Side-chain replacements in a nanobody designed against AlgB

The target is the alginate biosynthesis transcriptional regulatory protein AlgB from Nereida, possibly a single domain of it: MDVLVLEDSQELRQVWCDFLEDEGHAVTAVDNAESAMAAMHEQPYDLLMLDLHLERGTSIGVSHYARTALPDCRIIMITGERVFAHGNHMAEMPGVDWLLRKPVSLPDLAALIDYAAMSHSPKAERA

The starting nanobody, numbered sequentially along its chain, is: QVKLEESGGGLVQAGGSLRLSCAASGSTISDIQVGWFRQAPGKEREFVADIAPRVDIKYYADSVKGRFTIYRDNYKNTVYLQMNSLKPEDTAVYYCNARKPFDSVEYWGQGTQVTVSS

The predicted pose of the binder on its target:
């Protein structure tokens, strides 16, 4: 798959890129929302891996853009925040396929990536 | 439209066990993110556990790790929360929550009371 990774932590970004490349995926990694938008403008992606909280705001706008621009793209949102995502308020992250919490287990991520790769066919209608 | 029905709450002594059930209708349980939240009197609602759609990726709040287990039964279209080694601080109303992929709408059950006596 062609995978876009948005993560502002250099260490985590490298871990995810190395893992995905070892699994045979083509990875584009960026550290901010503007670069993620530019990357999606230049080519399509099969999968987005988005860190929810960035140095400047969140990745929610990136997920919204991806839903309109890349309708067959699967979206994994990753959060380290405990307080907001599950407090007294409903989730505010529209249209993502999966919500994962840090720390992300590499075996769990591998299982999810394998599932996403098998089910990303546009003709399957996500069923 | 997803509808959720919780059951399995009750009164139990500390160290005891309960199993909560969240039965879903209007969607296949494996296609939705399902979680449990709880709210004690005078406190904010807090996350307990959830299970990802289609894969068995599970997350637990630190306060329940090793004691609580979330799992799915696709045949019964139900998510369970097995609660072991219960403590008085686990006393709360427990809510089932569901979220469909590609959808900004969340669904909540009515809640089930869990009371752990010392």
């Amino acid at each position: 798959m062609d995978v876009l990774v948005l993560e502002d932590s250099q260490e985590l970004r490298q871990v995810w890129c190395d893992f995905l490349e070892d699994e045979g995926h083509a990875v584009t990694a960026v550290d901010n929302a503007e670069s993620a938008m530019a990357a999606m403008h230049e080519q399509p992606y099969d999968l987005l891996m988005l860190d929810l909280h960035l140095e400047r705001g969140t990745s929610i706008g990136v997920s919204h853009y991806a839903r309109t621009a890349l309708p067959d793209c699967r979206i994994i949102m990753i959060t380290g925040e405990r307080v907001f995502a599950h407090g007294n308020h409903m989730a505010e992250m529209p249209g993502v396929d999966w919500l994962l919490r840090k720390p992300v287990s590499l075996p769990d991520l591998a299982a999810l990536i394998d599932y996403a790769a098998m089910s990303h066919s546009p003709k399957a209608e996500r069923a | 439209q997803v509808k959720l029905e919780e059951s399995g709450g009750g009164l139990v002594q500390a160290g005891g066990s309960l199993r909560l059930s969240c039965a879903a209708s209007g969607s296949t349980i494996s296609d939705i993110q399902v979680g449990w939240f709880r709210q004690a009197p005078g406190k904010e609602r807090e996350f307990v556990a959830d299970i990802a759609p289609r894969v068995d990726i599970k997350y637990y709040a630190d306060s329940v790790k090793g004691r609580f287990t979330i799992y799915r039964d696709n045949y019964k279209n139900t998510v369970y929360l097995q609660m072991n080694s219960l403590k008085p601080e686990d006393t709360a109303v427990y809510y089932c929550n569901a979220r469909k992929p590609f959808d900004s709408v969340e669904y909540w059950g009515q809640g089930t009371q869990v009371t752990v006596s010392s």

Nothing here rests on measurement; every structure and every effect on binding is a prediction.

In the starting design, our first reference, the binder's CDR2 residue Tyr59 lies against the target's strand residues Leu100 and Arg101 and hydrogen-bonds to the Arg101 backbone. Is Y59V predicted to be harmful or helpful?

Result: Harmful, apparently. The design has no reliable pose, so its contacts cannot be read. Valine is short and has no hydroxyl, and probably cannot supply the tyrosine's packing or its hydrogen bond.

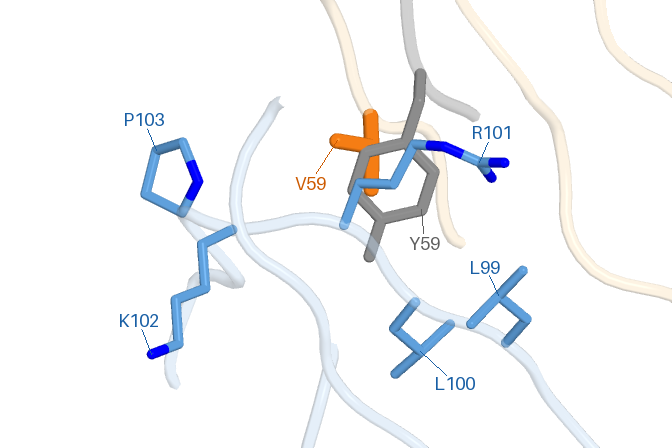
Y59V beside the target's Leu100 and Arg101, with the old side chain gray, the new one orange and target residues blue. Dashes in these pictures mark polar contacts in a single prediction; the text counts only contacts that most of the models share.

The binder's Arg99, in CDR3, hydrogen-bonds to the backbone of the target's loop residue Met93. Is predicted binding preserved, improved or reduced following R99M?

Result: Improved, and this design becomes the reference. The binder shifts, and its Met99 settles against the target's Met90. Its Gln33 gains packing on the target's Leu99, and its framework Phe37 and Phe47 reach the target's Ala85. A flexible, uncharged side chain plausibly suits this methionine-rich patch better than a charged one.

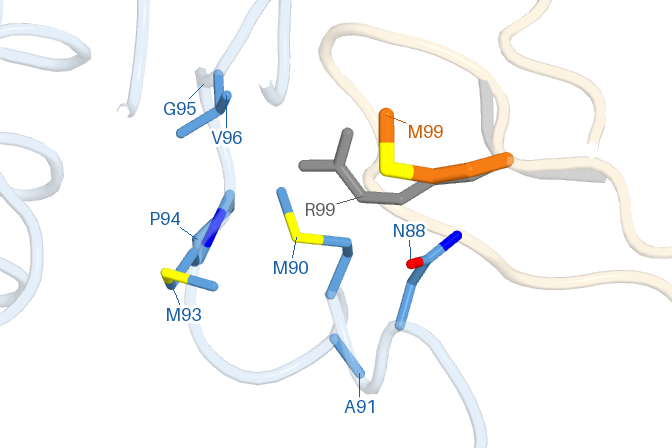
R99M with the target's Met90 and Met93.

The binder's Asp50, in CDR2, forms a salt bridge with the target's Arg101, while its Phe102, in CDR3, bonds backbone to backbone with the target's Gly95 and Val96. Could you tell me whether D50S+F102I loses or gains predicted affinity relative to the reference?

Result: It loses a great deal, and no dependable pose emerges. Serine removes the charge opposite the target's Arg101, and isoleucine's branching may disturb the backbone pairing. This design alone cannot divide the blame.

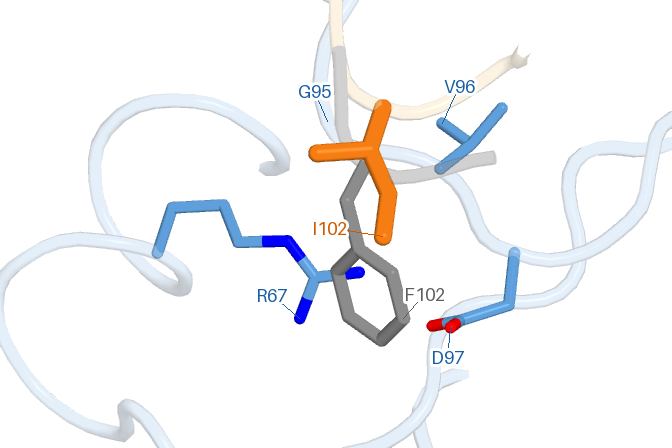
F102I near the target's Arg67, Gly95, Val96 and Asp97.

In CDR1, the binder's Gln33 rests on the target's Leu99 and hydrogen-bonds to its backbone. What verdict describes the predicted binding consequence of Q33Y?

Result: Decline. Tyrosine keeps that bond and touches the target's Met90 and Trp98, and the binder gains some packing elsewhere. However, its framework residues Phe37, Arg45 and Phe47 lose contacts with the target's Ala85 and His86, including backbone hydrogen bonds. The larger ring may win local contact at the expense of the neighboring fit.

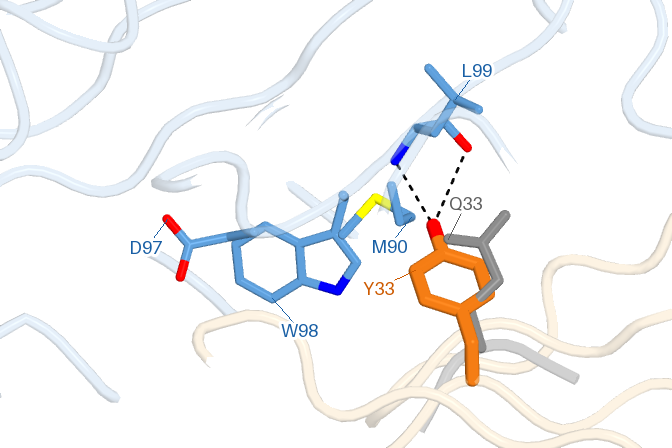
Q33Y with the target's Met90, Trp98 and Leu99.

The binder's Ile57, in CDR2, sits among the target's Leu100, Asp108 and Leu112. Its Tyr59 now lies on the target's Arg101 and bonds to the Lys102 backbone. Assuming I57P+Y59I were built, would we expect it to beat the reference at binding?

Result: Probably not; it would fall far short, and its placement is uncertain. Proline constrains the backbone and removes an amide hydrogen, while isoleucine lacks tyrosine's ring and hydroxyl. Either replacement could be responsible.

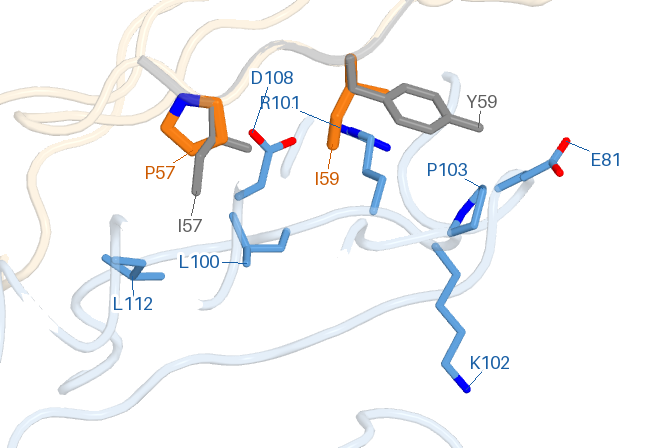
I57P+Y59I laid onto the earlier pose, near the target's Leu100, Arg101, Asp108 and Leu112.

Also in CDR2, the binder's Val55 nestles against Leu112 and Tyr115 on a target helix. Is V55Q predicted to be harmful or helpful?

Result: Very harmful, apparently, with no trustworthy pose. Glutamine is longer and ends in a polar amide, which is probably hard to accommodate on a hydrophobic patch that suits compact valine.

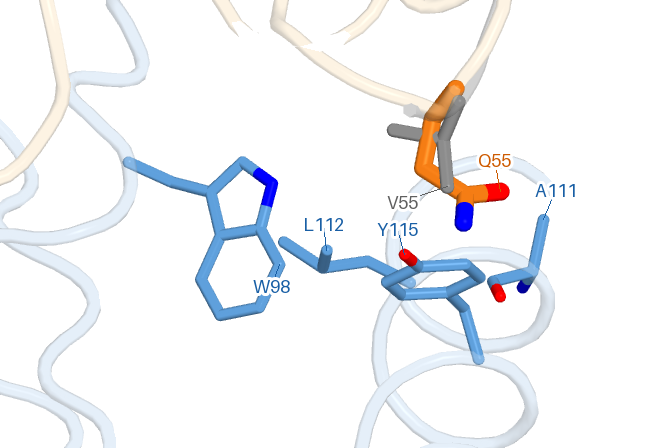
V55Q laid onto the earlier pose, beside the target's Leu112 and Tyr115.

The binder's Ile57 bridges the target's strand at Leu100 and its helix at Asp108 and Leu112. Is predicted binding preserved, improved or reduced following I57L alone?

Result: Sharply reduced, and the binder finds no convincing position. Leucine matches isoleucine in size and is similarly hydrophobic, but branches one carbon farther from the backbone. Shape therefore seems to matter here, either for the fit to the target or for the conformation of CDR2.

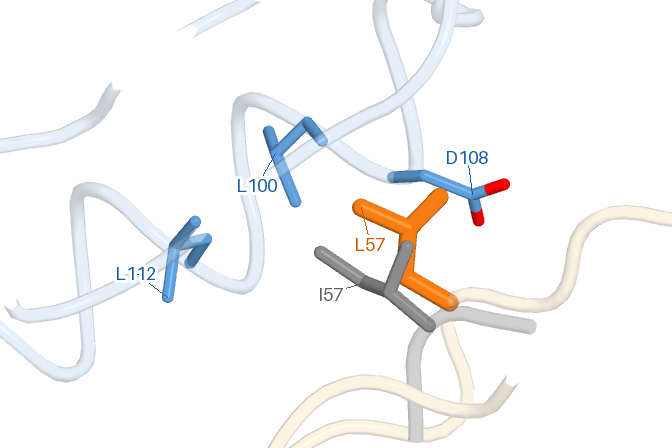
I57L among the target's Leu100, Asp108 and Leu112.

The binder's Met99, carried forward in CDR3, leans on the target's Met90. Can you say whether M99E loses or gains predicted affinity relative to the reference?

Result: It loses heavily, leaving no reliable pose. Both arginine and glutamate fare worse than methionine at this position, which suggests that a charge of either sign is costly beside this largely nonpolar patch.

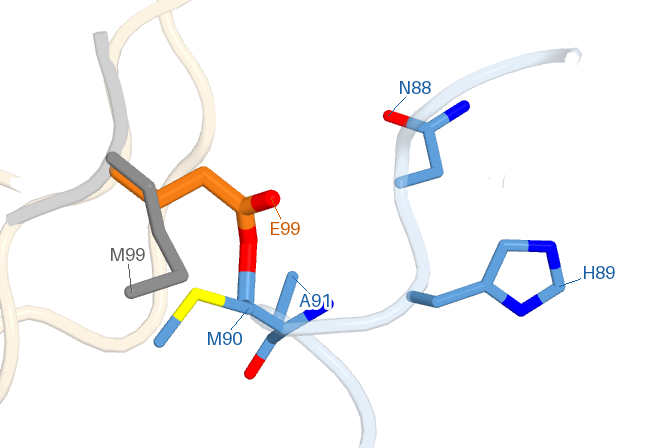
M99E near the target's Asn88, His89, Met90 and Ala91.

The binder's Val34, in CDR1, makes no lasting contact with the target, while its Phe102 pairs through the backbone with the target's Gly95 and Val96. What is the predicted binding consequence of V34T+F102Y?

Result: Improvement. Both replacements enter the reference. The binder's Thr34 still has no steady contact. Its Tyr102 keeps the backbone pairing with the target's Val96, packs against Val96 and Arg67, and forms a hydrogen bond with Arg67 involving the backbone. The binder's Pro101 gains a backbone bond to the target's Gly95, though other contacts lapse, including that of the binder's Met99 with the target's Met90. Tyrosine's new contacts are a plausible explanation, but an indirect contribution from threonine cannot be excluded.

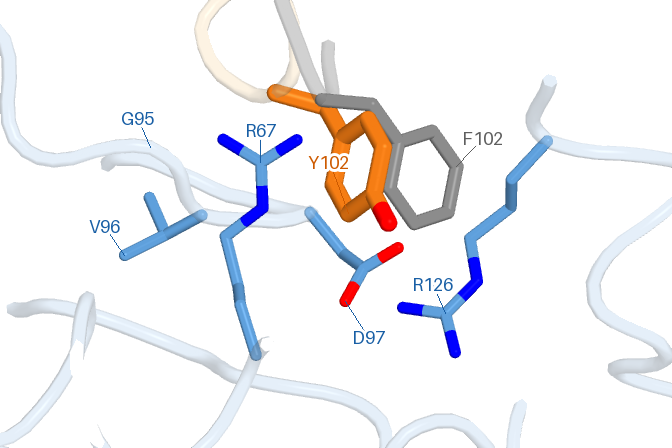
F102Y with the target's Arg67, Val96 and Arg126.

The binder's Asp50 still pairs with the target's Arg101, and its Tyr102 engages the target's Arg67 and Val96. If D50Y+Y102N were built, would we expect it to outdo the reference at binding?

Result: Probably not; it would trail badly. The pose moves, with the binder's Tyr50 lying on the target's Phe84 and its Asn102 only grazing the target's Arg67 and Gly95. The binder's Phe47 and Tyr59 gain packing, but its Gln33 and Phe37 lose contacts. The new packing seems a poor exchange for the salt bridge and the CDR3 bonds, though the two replacements cannot be weighed separately.

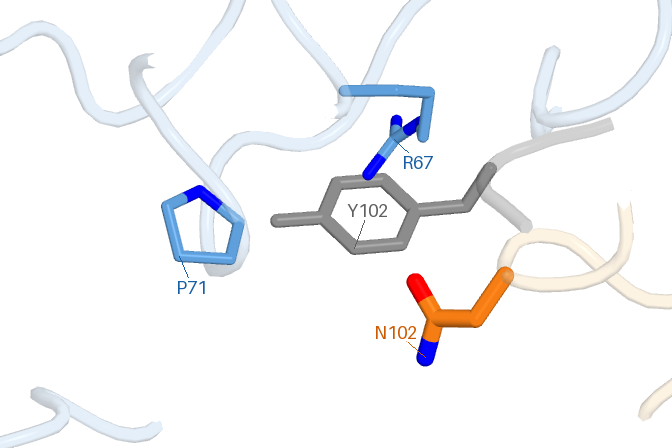
Y102N near the target's Arg67 and Pro71, with the old binder laid onto the new pose.

The binder's Pro53, in CDR2, rests on the target's Trp98 and has a backbone hydrogen bond with it. Its Ser104, in CDR3, touches the target's Met93. Is P53V+S104L predicted to be harmful or helpful?

Result: Strongly harmful, apparently. In a shifted pose, the binder's Val53 keeps the hydrogen bond but not the packing, and its Leu104 meets the target's Pro94 instead of Met93. The binder's Pro101 and Tyr102 lose their bonds to the target's Gly95 and Arg67, respectively. Losing proline's rigid ring or adding leucine's bulk could each unsettle the fit.

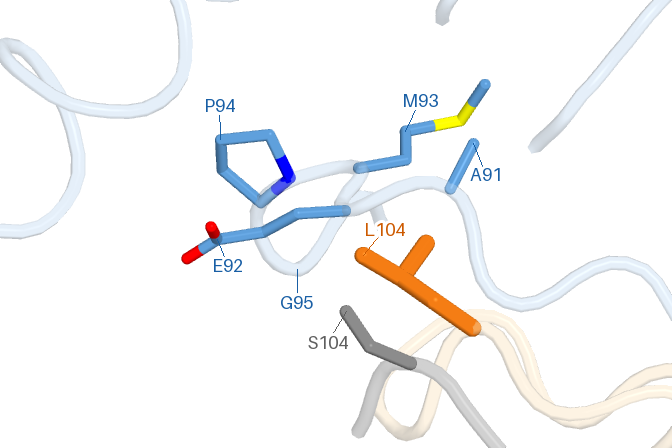
S104L beside the target's Met93, Pro94 and Gly95.

Return to the salt bridge between the binder's Asp50 and the target's Arg101. Is predicted binding preserved, improved or reduced following D50S by itself?

Result: Greatly reduced, with no credible pose. Serine is polar but neutral and shorter, so the missing charge pair is the likely cause. This replacement could also account for the earlier D50S+F102I outcome, leaving the effect of F102I unknown.

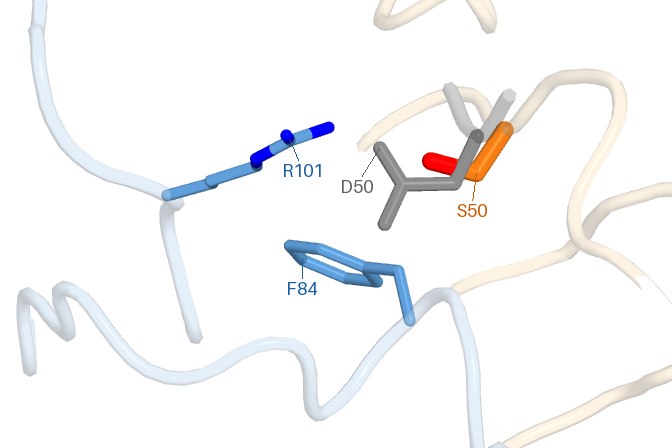
D50S with the target's Phe84 and Arg101.

The binder's Tyr59 lies along the target's Arg101 and Lys102 and bonds to the Lys102 backbone, while its Ser104 touches the target's Met93. Would you tell me whether Y59L+S104L loses or gains predicted affinity relative to the reference?

Result: It loses substantially, and its pose is unresolved. Leucine cannot make tyrosine's side-chain hydrogen bond, a shortcoming it shares with valine and isoleucine. Yet S104L has now appeared in two poorly performing pairs and may contribute too.

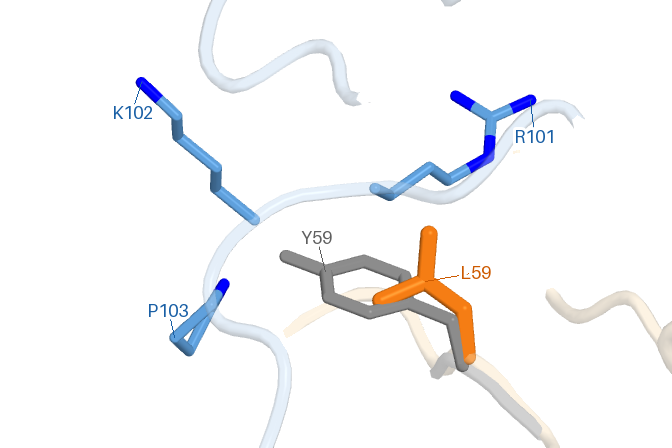
Y59L laid onto the earlier pose, beside the target's Arg101, Lys102 and Pro103.

In CDR3, the binder's Pro101 touches the target's Val96 and bonds backbone to backbone with Gly95 and Val96. What verdict sums up the predicted binding consequence of P101L?

Result: Improvement, making this the reference. Leucine keeps the backbone bond to the target's Val96 and spreads across Val96, Trp98 and Leu99. In CDR2, the binder's Arg54 gains a salt bridge with the target's Glu125, and its Tyr59 regains the target's Leu100. The binder's Gln33 loses its hydrogen bond, and some framework packing disappears. Leucine probably covers hydrophobic surface that proline cannot reach.

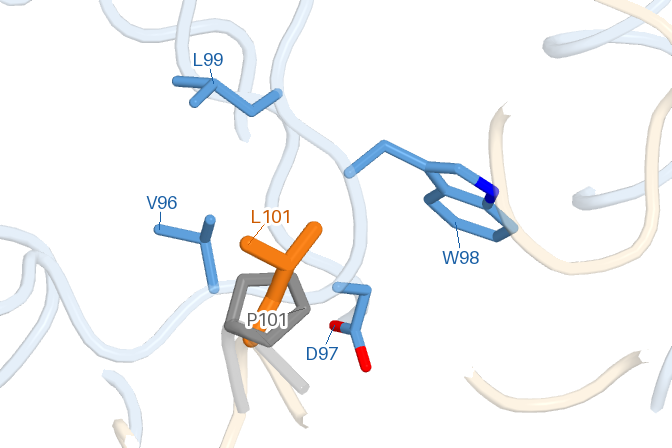
P101L with the target's Val96, Trp98 and Leu99.

In this reference, the binder's Tyr59 again lies on the target's Leu100 and Arg101 and bonds to the Arg101 backbone. Supposing Y59V were built on this background, would we expect it to beat the reference at binding?

Result: Probably not; it would fall short. Valine only brushes the target's Arg101, although the binder's framework Trp108 regains contact with the target's Gly87. The same replacement loses on two backgrounds, suggesting that tyrosine's reach and hydroxyl are useful in both.

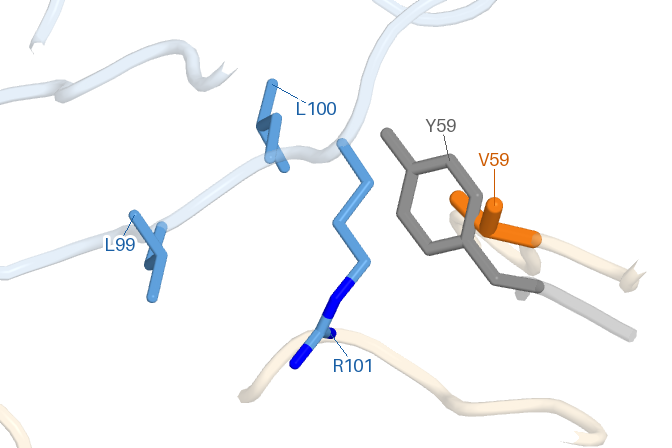
Y59V near the target's Leu99, Leu100 and Arg101.

The best design overall carries V34T+R99M+P101L+F102Y. It is predicted to bind far better than the start, with a confidently modelled interface, and its sequence is: QVKLEESGGGLVQAGGSLRLSCAASGSTISDIQTGWFRQAPGKEREFVADIAPRVDIKYYADSVKGRFTIYRDNYKNTVYLQMNSLKPEDTAVYYCNAMKLYDSVEYWGQGTQVTVSS

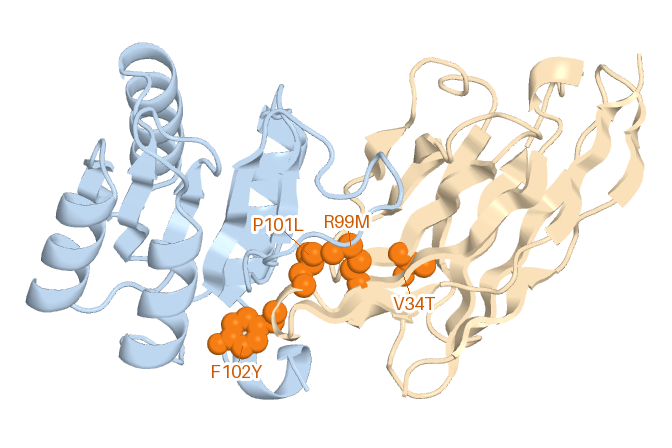
The whole final complex, with the target pale blue, the binder pale orange and side chains that differ from the start as orange spheres.

So what does this target want? The predictions favor a binder that grips the target's strand from Trp98 to Arg101 and the adjoining helix with its original CDR2. That means an acidic Asp50 opposite the target's Arg101, a compact hydrophobic Val55 against its Leu112 and Tyr115, and a beta-branched Ile57 between its Leu100 and Leu112. The binder's Tyr59 supplies a ring and hydroxyl along the strand. Its Pro53 rests on the target's Trp98 and its Arg54 pairs with the target's Glu125, though neither is tested alone.

In CDR3, the predictions favor an uncharged Met99, which ends up against the target's Met93, and a hydrophobic Leu101 over the target's Val96, Trp98 and Leu99. The binder's Tyr102 pairs with the target's Val96 backbone and hydrogen-bonds to its Arg67 and Arg126, although its benefit is never separated from that of Thr34.

The predictions argue against removing the binder's charge at position 50, placing a charge at 99, a long polar side chain at 55, even leucine at 57, an aliphatic residue at 59 or a bulky tyrosine at 33. A small serine remains the cautious choice at 104, where leucine is tried only alongside other replacements.